# Shaping a minibinder for a cystatin-B-like protein

How does a helical binder settle against a surface that mixes oily side chains with acids and small polar groups? Burying hydrocarbon is favorable, but a polar group that loses its water needs a new partner, and everything must fit. This is the problem posed by a patch of helix, strand and loop on cystatin-B-like isoform X1 from the ray Mobula hypostoma.

The target sequence, possibly one domain of the protein, is: MEGQTGTEQIVGGLSSPKKANGDIQAIVELMSSACSVKPAVEKDMDMKLKEYDAKLYCTQVVAGTMYYIKIHIGPGDECIHVKIFIPLPNLGQDTCFGGTQKHKKLSDPIIGF

The starting binder, 87 residues long, is: QSAAEKAAILALIRFILRLARKLRANPEEEDPESYAIAFWAQRNLSVDTKGQGYDSEARKIKRYLENKDYSGAIKILKKIKRRVEAQ

The predicted pose of the binder on its target:
Amino acid sequence: MEGQTGTEQIVGGLSSPKKANGDIQAIVELMSSACSVKPAVEKDMDMKLKEYDAKLYCTQVVAGTMYYIKIHIGPGDECIHVKIFIPLPNLGQDTCFGGTQKHKKLSDPIIGF
Amino acid sequence: QSAAEKAAILALIRFILRLARKLRANPEEEDPESYAIAFWAQRNLSVDTKGQGYDSEARKIKRYLENKDYSGAIKILKKIKRRVEAQ
């Protein structure tokens, strides 16, 4: 695999980590009736998140793209990992949010769940 | 319609606009990820605005994206954005 992060074997079929950009940030902030991400994360966390800054993500191709996104929520290096499914354009699936893993550090690897 | 719902719709419109502008600006580059995200975001917009007087525009945006006519999609999105902002 060639990329900005070097060549590594992908554990669980995930891509190598990529830097989050404005598009990834928009995805994790989405509040739509068909796909509500930040509110669902806040429900999982049972708290409002003031700091909510996507840092890295991995992808997995599964009739669309599964995104596993590291989001920095503070304080210090506290992160969560969030799973979001975006289907292929012609598939009519409504569910996008797949869950939250709490208590991650910036340095923790992104692993599928 | 609440202020939170209006803000969410506007955020979706801005997101689709950003993706469509990126895709239009780089016509020689394959970017299937951005294309899939734009389609997905357009579907969310269609659901969130259903029955609010935008159903025809939502169908047009979908058709423009299917045809990779990003200028057409952008024009309609800007029209909807102005109408939502004025409410």

All structures and changes in binding here come from computation, not experiment. Each mutant is made from the best design so far, the incumbent, and compared with it.

## Aspartate 48 to methionine

What happens when the binder's second helix swaps aspartate 48 for methionine? Predicted affinity falls. Asp48 hydrogen-bonds to the target's Ser32 and Ser33, including the Ser33 backbone, whereas Met48 merely rests against Ser32. This polar loop probably suits a carboxylate better than an oily chain. The starting design stays.

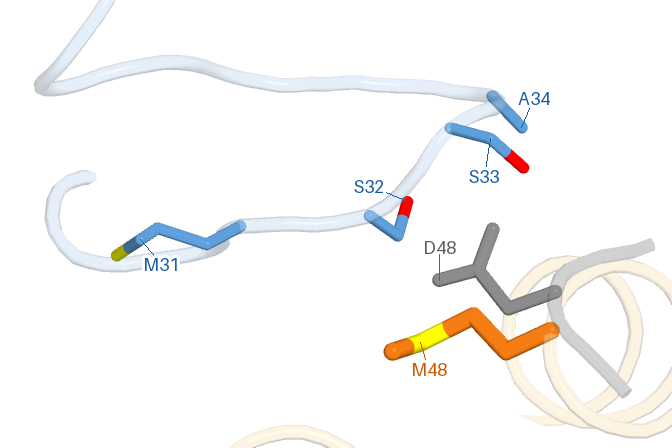
Aspartate 48 to methionine near the target's Met31, Ser32, Ser33 and Ala34, with the old side chain gray, the new one orange and target residues blue. Each close-up shows one of several predicted models, with close polar atoms joined by dashes; some don't hold up in repeat predictions, and the text doesn't count them.

## Tryptophan 40 to phenylalanine

How does tryptophan 40 to phenylalanine, on the same helix, fare? The mutant is predicted to bind better and becomes the incumbent. Phe40 keeps the larger ring's contacts with the target's Cys35, Ile86, Pro87 and Cys96 but gives up Ile27 and Leu30. The binder's Phe15 now reaches that leucine, and its Leu12 meets the target's Ser32. The smaller ring may let the first helix sit closer, although the binder's Asn44 and Asp48 lose hydrogen bonds to the target's Cys35 and Ser32, respectively.

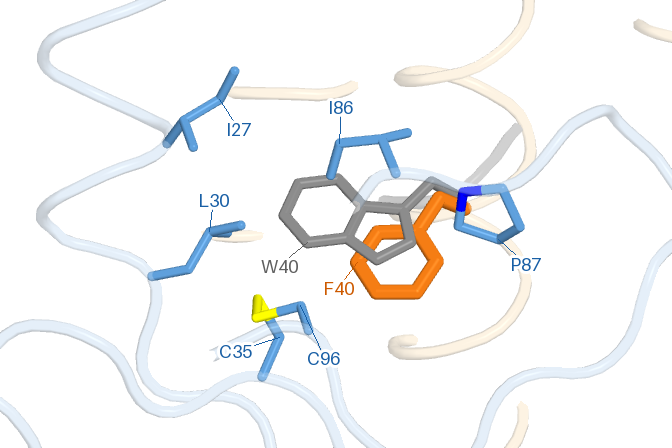
Tryptophan 40 to phenylalanine among the target's Ile27, Leu30, Cys35, Ile86, Pro87 and Cys96.

## Asparagine 44 to leucine, lysine 50 to arginine

What comes of pairing asparagine 44 to leucine with lysine 50 to arginine? The mutant underperforms badly in silico and cannot be placed reliably on the target. In the incumbent, Asn44 on the second helix hydrogen-bonds to the target's Ser32, which leucine's side chain cannot do, while Lys50 sits in a loop without steady target contact. This mutant alone cannot separate the swaps, and both are dropped.

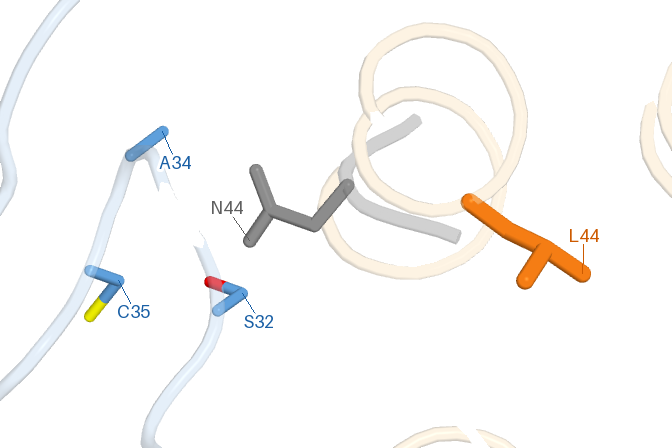
Asparagine 44 to leucine, overlaid on the incumbent's pose beside the target's Ser32, Ala34 and Cys35.

## Arginine 18 to histidine

Does arginine 18 to histidine, on the first helix, make a difference? The swap is predicted to be harmless but no advance, so the incumbent stays. Arg18 touches the target's Gly22 and forms a salt bridge with Asp23. His18 hydrogen-bonds to that aspartate instead, which apparently serves about as well, even though the binder's Phe15 slips off the target's Leu30.

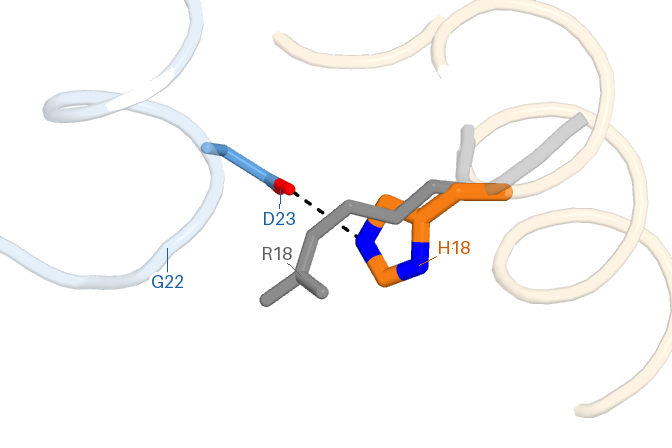
Arginine 18 to histidine near the target's Gly22 and Asp23.

## Phenylalanine 15 to methionine, arginine 43 to tyrosine

And phenylalanine 15 to methionine, together with arginine 43 to tyrosine? The pair is expected to reduce affinity and is set aside. From the first helix, Phe15 covers the target's Asp23, Ala26, Ile27 and Leu30, while Met15 retains just Ala26 and Ile27. On the second helix, Tyr43 trades arginine's hydrogen bond with the target's Gln93 backbone for a bond to Asp94, and adds contact with Ala34. The thinner coverage or the lost positive charge could be responsible.

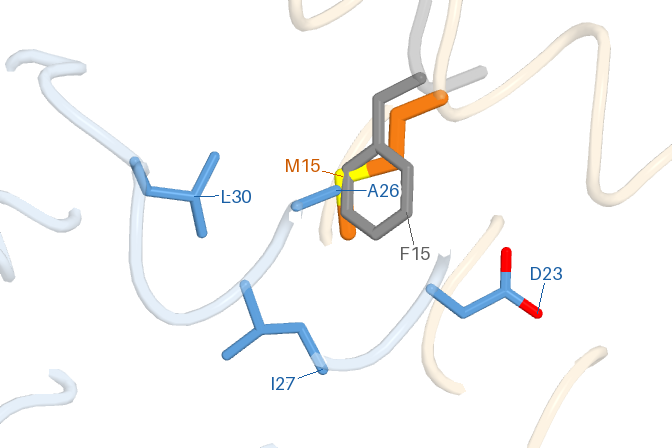
Phenylalanine 15 to methionine beside the target's Asp23, Ala26, Ile27 and Leu30.

## Phenylalanine 15 to histidine

What does phenylalanine 15 to histidine do? Predicted affinity falls sharply, and no dependable complex emerges. This swap stands alone, so it shows that the position matters. Histidine is also a flat ring, but it is smaller and polar, probably a poor match for the hydrocarbon of the target's Ala26, Ile27 and Leu30. Phe15 stays.

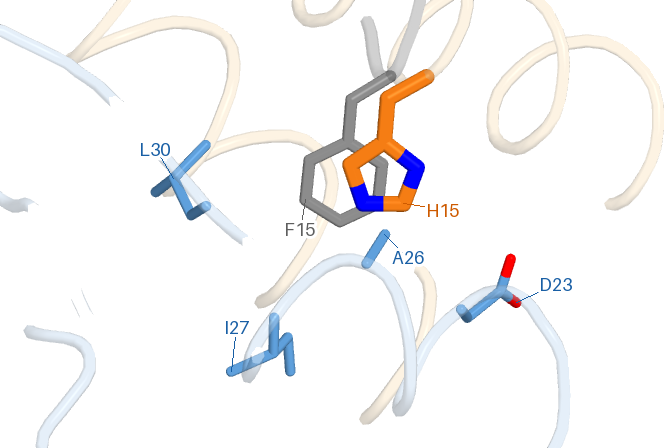
Phenylalanine 15 to histidine with the target's Asp23, Ala26, Ile27 and Leu30.

## Phenylalanine 15 to lysine, asparagine 44 to phenylalanine

How about phenylalanine 15 to lysine with asparagine 44 to phenylalanine? The mutant is predicted to bind far worse, with no trustworthy arrangement on the target. Lysine would bring a charge to the oily patch Phe15 covers, and Phe44 would put a bulky ring where asparagine bonds to the target's Ser32. Either could be costly, and neither is kept.

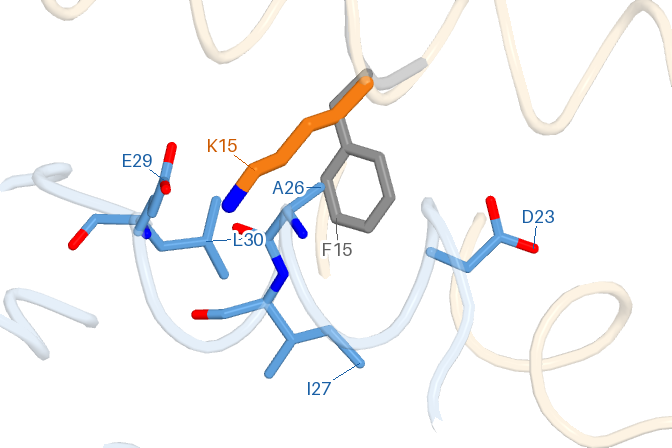
Phenylalanine 15 to lysine, overlaid on the incumbent's pose near the target's Asp23, Ala26, Ile27, Glu29 and Leu30.

## Asparagine 44 to leucine

What does asparagine 44 to leucine do by itself? It is predicted to be very harmful, again leaving the binder's placement uncertain, so the earlier arginine at position 50 is not needed to explain that mutant's loss. In these surroundings, leucine may fit poorly or fail to repay the lost hydrogen bond to the target's Ser32. The incumbent holds.

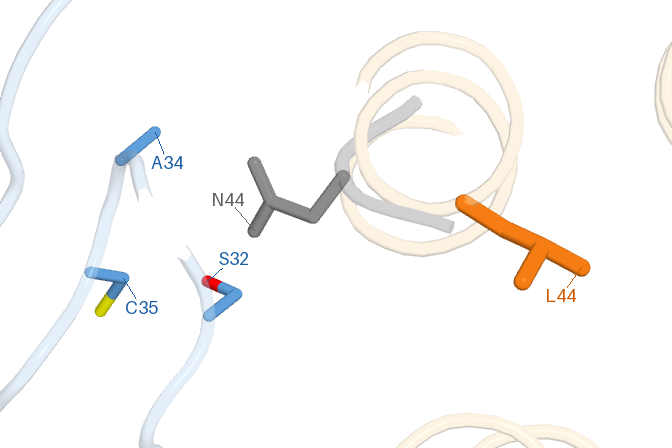
Asparagine 44 to leucine, superimposed on the incumbent's pose by the target's Ser32, Ala34 and Cys35.

## Glutamate 5 to glutamine

Does glutamate 5 to glutamine, early in the first helix, change anything? Predicted affinity is essentially unchanged, and the swap is not adopted. Neither side chain makes lasting contact with the target, so this charge seems to matter little.

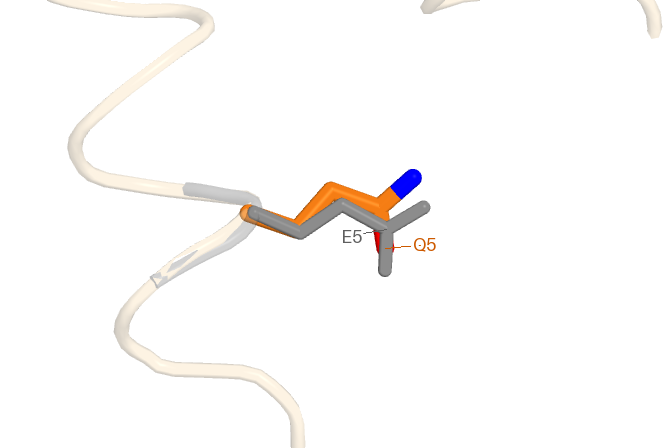
Glutamate 5 to glutamine, with no target residue near enough to draw.

## Isoleucine 37 to arginine, phenylalanine 39 to glutamine

What follows from isoleucine 37 to arginine plus phenylalanine 39 to glutamine? The mutant underperforms heavily in silico, yields no reliable binding geometry and is discarded. On the incumbent's second helix, Ile37 leans on the target's Ile27, and Phe39 lies against Pro89. Both swaps put polar groups where hydrocarbon meets hydrocarbon, a plausible cause, though their shares are unknown.

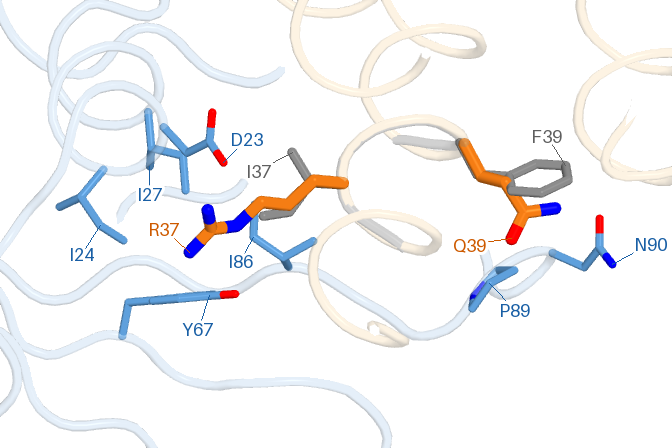
Isoleucine 37 to arginine and phenylalanine 39 to glutamine, overlaid on the incumbent's pose near the target's Ile27, Tyr67, Ile86 and Pro89.

## Valine 47 to isoleucine, aspartate 48 to asparagine

How do valine 47 to isoleucine and aspartate 48 to asparagine fare on the second helix? They are expected to reduce affinity greatly and are dropped. Val47 only grazes the target's Ser33, Ile47 reaches Ala34, and Asn48 keeps aspartate's hydrogen bonds to Ser33. Farther off, the binder's Leu12 and Phe15 lose the target's Ser32 and Leu30. These contacts hardly explain so large a drop; added bulk or lost charge may contribute.

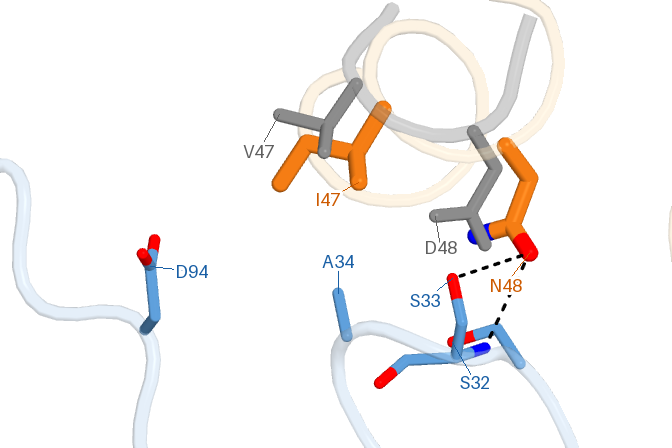
Valine 47 to isoleucine and aspartate 48 to asparagine near the target's Ser32, Ser33, Ala34 and Asp94.

## Isoleucine 37 to methionine, phenylalanine 40 to leucine

What of isoleucine 37 to methionine alongside phenylalanine 40 to leucine? The mutant is predicted to bind worse, so the incumbent remains. Met37 extends beyond the target's Ile27 to Asp23 and Tyr67, but Leu40 holds Cys35 and Ile86 while losing Pro87 and Cys96. The binder's Phe15 also leaves the target's Leu30. Leucine may underfill the space that a ring occupies, although methionine's part cannot be separated.

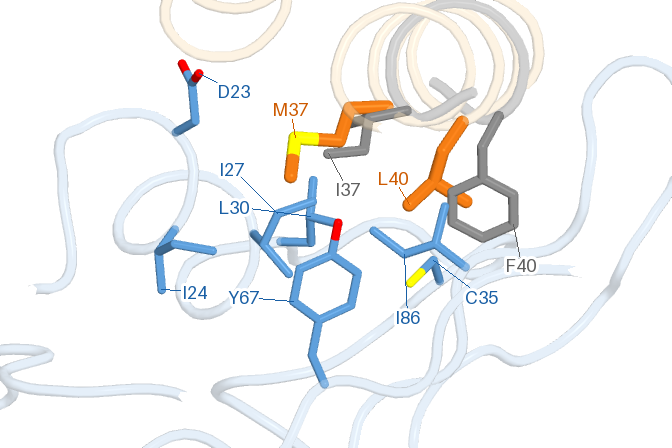
Isoleucine 37 to methionine and phenylalanine 40 to leucine among the target's Ile27, Cys35, Tyr67 and Ile86.

## Arginine 18 to asparagine, phenylalanine 40 to serine

Where do arginine 18 to asparagine and phenylalanine 40 to serine lead? Predicted affinity falls steeply, no convincing complex forms, and both are rejected. Asn18 cannot make arginine's salt bridge with the target's Asp23, and Ser40 would leave the space by Cys35, Ile86, Pro87 and Cys96 largely empty. Since position 18 tolerates histidine, the missing ring is the likelier cause, though this is not isolated.

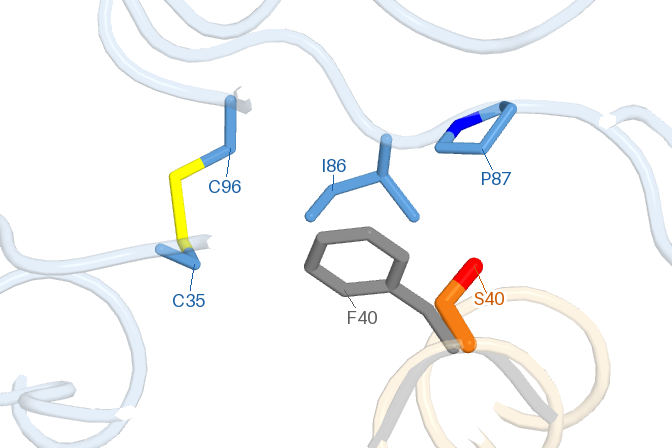
Phenylalanine 40 to serine, overlaid on the incumbent's pose with the target's Cys35, Ile86, Pro87 and Cys96.

## Leucine 19 to lysine, lysine 22 to serine

What if leucine 19 to lysine and lysine 22 to serine shift a charge along the first helix? The combination is predicted to be harmful and is not kept. Leu19 just brushes the target's Asp23, and Lys19 forms a salt bridge with it, but Ser22 loses the bridge that Lys22 supplies. The new pairing apparently does not make up for the old one, or leucine contributes something the contacts miss.

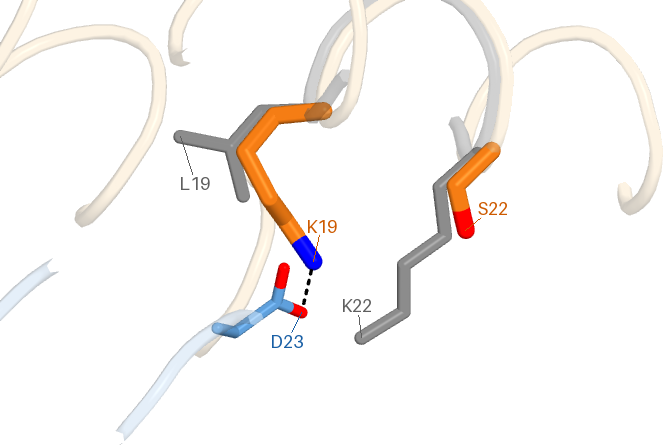
Leucine 19 to lysine and lysine 22 to serine around the target's Asp23.

## Asparagine 44 to leucine, valine 47 to alanine

What happens when asparagine 44 to leucine comes with valine 47 to alanine? The mutant outperforms the incumbent in silico and replaces it. Leu44 gives up the hydrogen bond to the target's Ser32 but nestles against Ser32 and Cys35, while Ala47 makes no steady contact. The binder's Phe40 gains the target's Asp94 and its Asp48 regains a hydrogen bond to Ser32, though its Leu12 leaves that serine.

Leucine alone is predicted to be very harmful, so its effect depends on position 47, one helical turn away. Trimming valine may give leucine room to settle. Alanine is not tested alone.

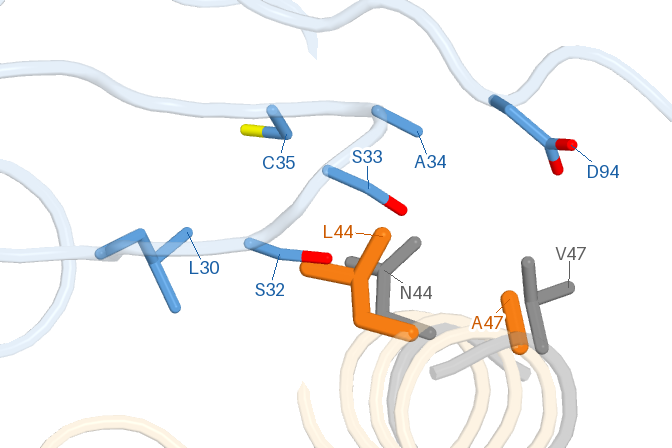
Asparagine 44 to leucine and valine 47 to alanine near the target's Ser32, Ser33, Ala34 and Cys35.

## Leucine 44 to asparagine, arginine 83 to glutamate

How does this incumbent respond to leucine 44 to asparagine with arginine 83 to glutamate? The mutant is predicted to bind much worse and is dropped. Asn44 hydrogen-bonds to the target's Ser32 and the Cys35 backbone, yet the binder's Phe40 and Arg43 lose their contact and salt bridge with the target's Asp94, and its Asp48 loses the bond to Ser32. Leucine may suit the Ala47 background better. Position 83, on the fourth helix, has no steady target contact either way, but its charge reversal could still contribute.

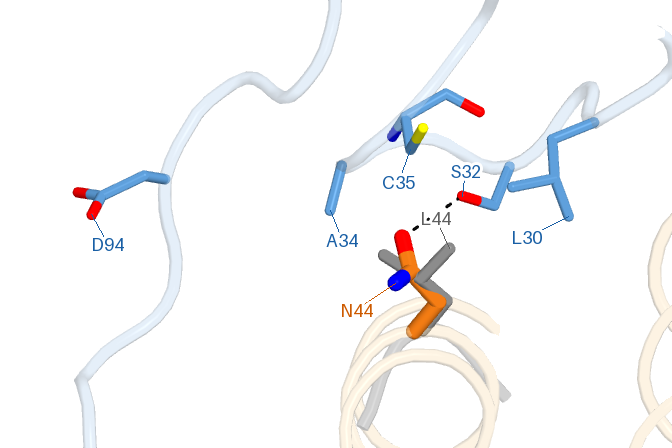
Leucine 44 to asparagine with the target's Leu30, Ser32, Ala34, Cys35 and Asp94.

## Glutamate 33 to tryptophan

What does glutamate 33 to tryptophan, on the second helix, bring? It is expected to reduce affinity sharply, and the incumbent stays. Glu33 skims the target's Thr59, Thr65 and Tyr67, whereas Trp33 presses against Asp23, Ile24, Ile27 and Tyr67. The binder shifts, its Ala8, Phe15 and Tyr35 losing the target's Met31, Asp23 and Pro89, respectively. The large ring seems to win its contacts by displacing established ones.

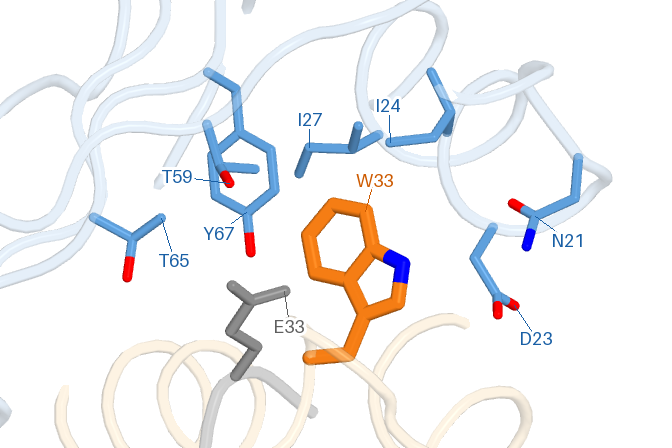
Glutamate 33 to tryptophan near the target's Asp23, Ile24, Ile27, Thr59, Thr65 and Tyr67.

## The resulting design

The best design carries tryptophan 40 to phenylalanine, asparagine 44 to leucine and valine 47 to alanine. It is predicted to bind far better than the start, with a confidently modelled interface.

Its sequence is: QSAAEKAAILALIRFILRLARKLRANPEEEDPESYAIAFFAQRLLSADTKGQGYDSEARKIKRYLENKDYSGAIKILKKIKRRVEAQ

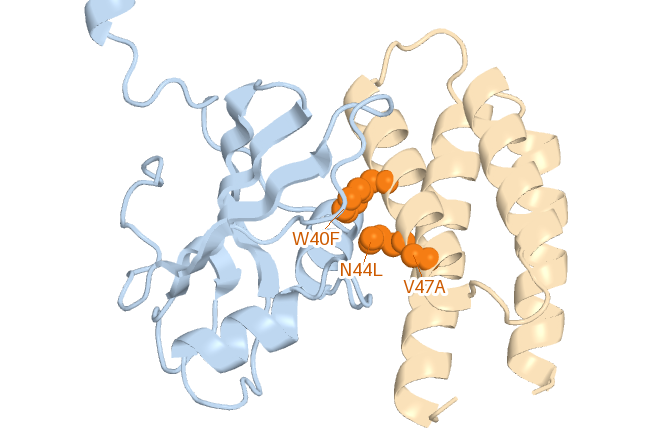
The whole final complex, with the target pale blue, the binder pale orange and side chains that differ from the start as orange spheres.

## What this target wants

The predictions favor a closely fitted hydrophobic center. The binder's Phe15 covers the target's Ala26, Ile27 and Leu30, and its Phe40 sits among Cys35, Ile86, Pro87 and Cys96. Nonpolar side chains at binder positions 37 and 39 meet the target's Ile27 and Pro89, and leucine is favored at 44 when position 47 is trimmed to alanine.

Around that center, the models favor complementary polar groups. The binder's Lys22 and Arg18 face the target's Asp23, with histidine tolerated at 18. Its Arg43 pairs with the target's Asp94, and its Asp48 hydrogen-bonds to Ser32 and Ser33.

The predictions argue against polar residues at binder positions 15, 37, 39 and 40, and against losing the carboxylate at 48, though much of that evidence comes from paired swaps. They also disfavor tryptophan at 33, and leucine at 44 while valine remains at 47.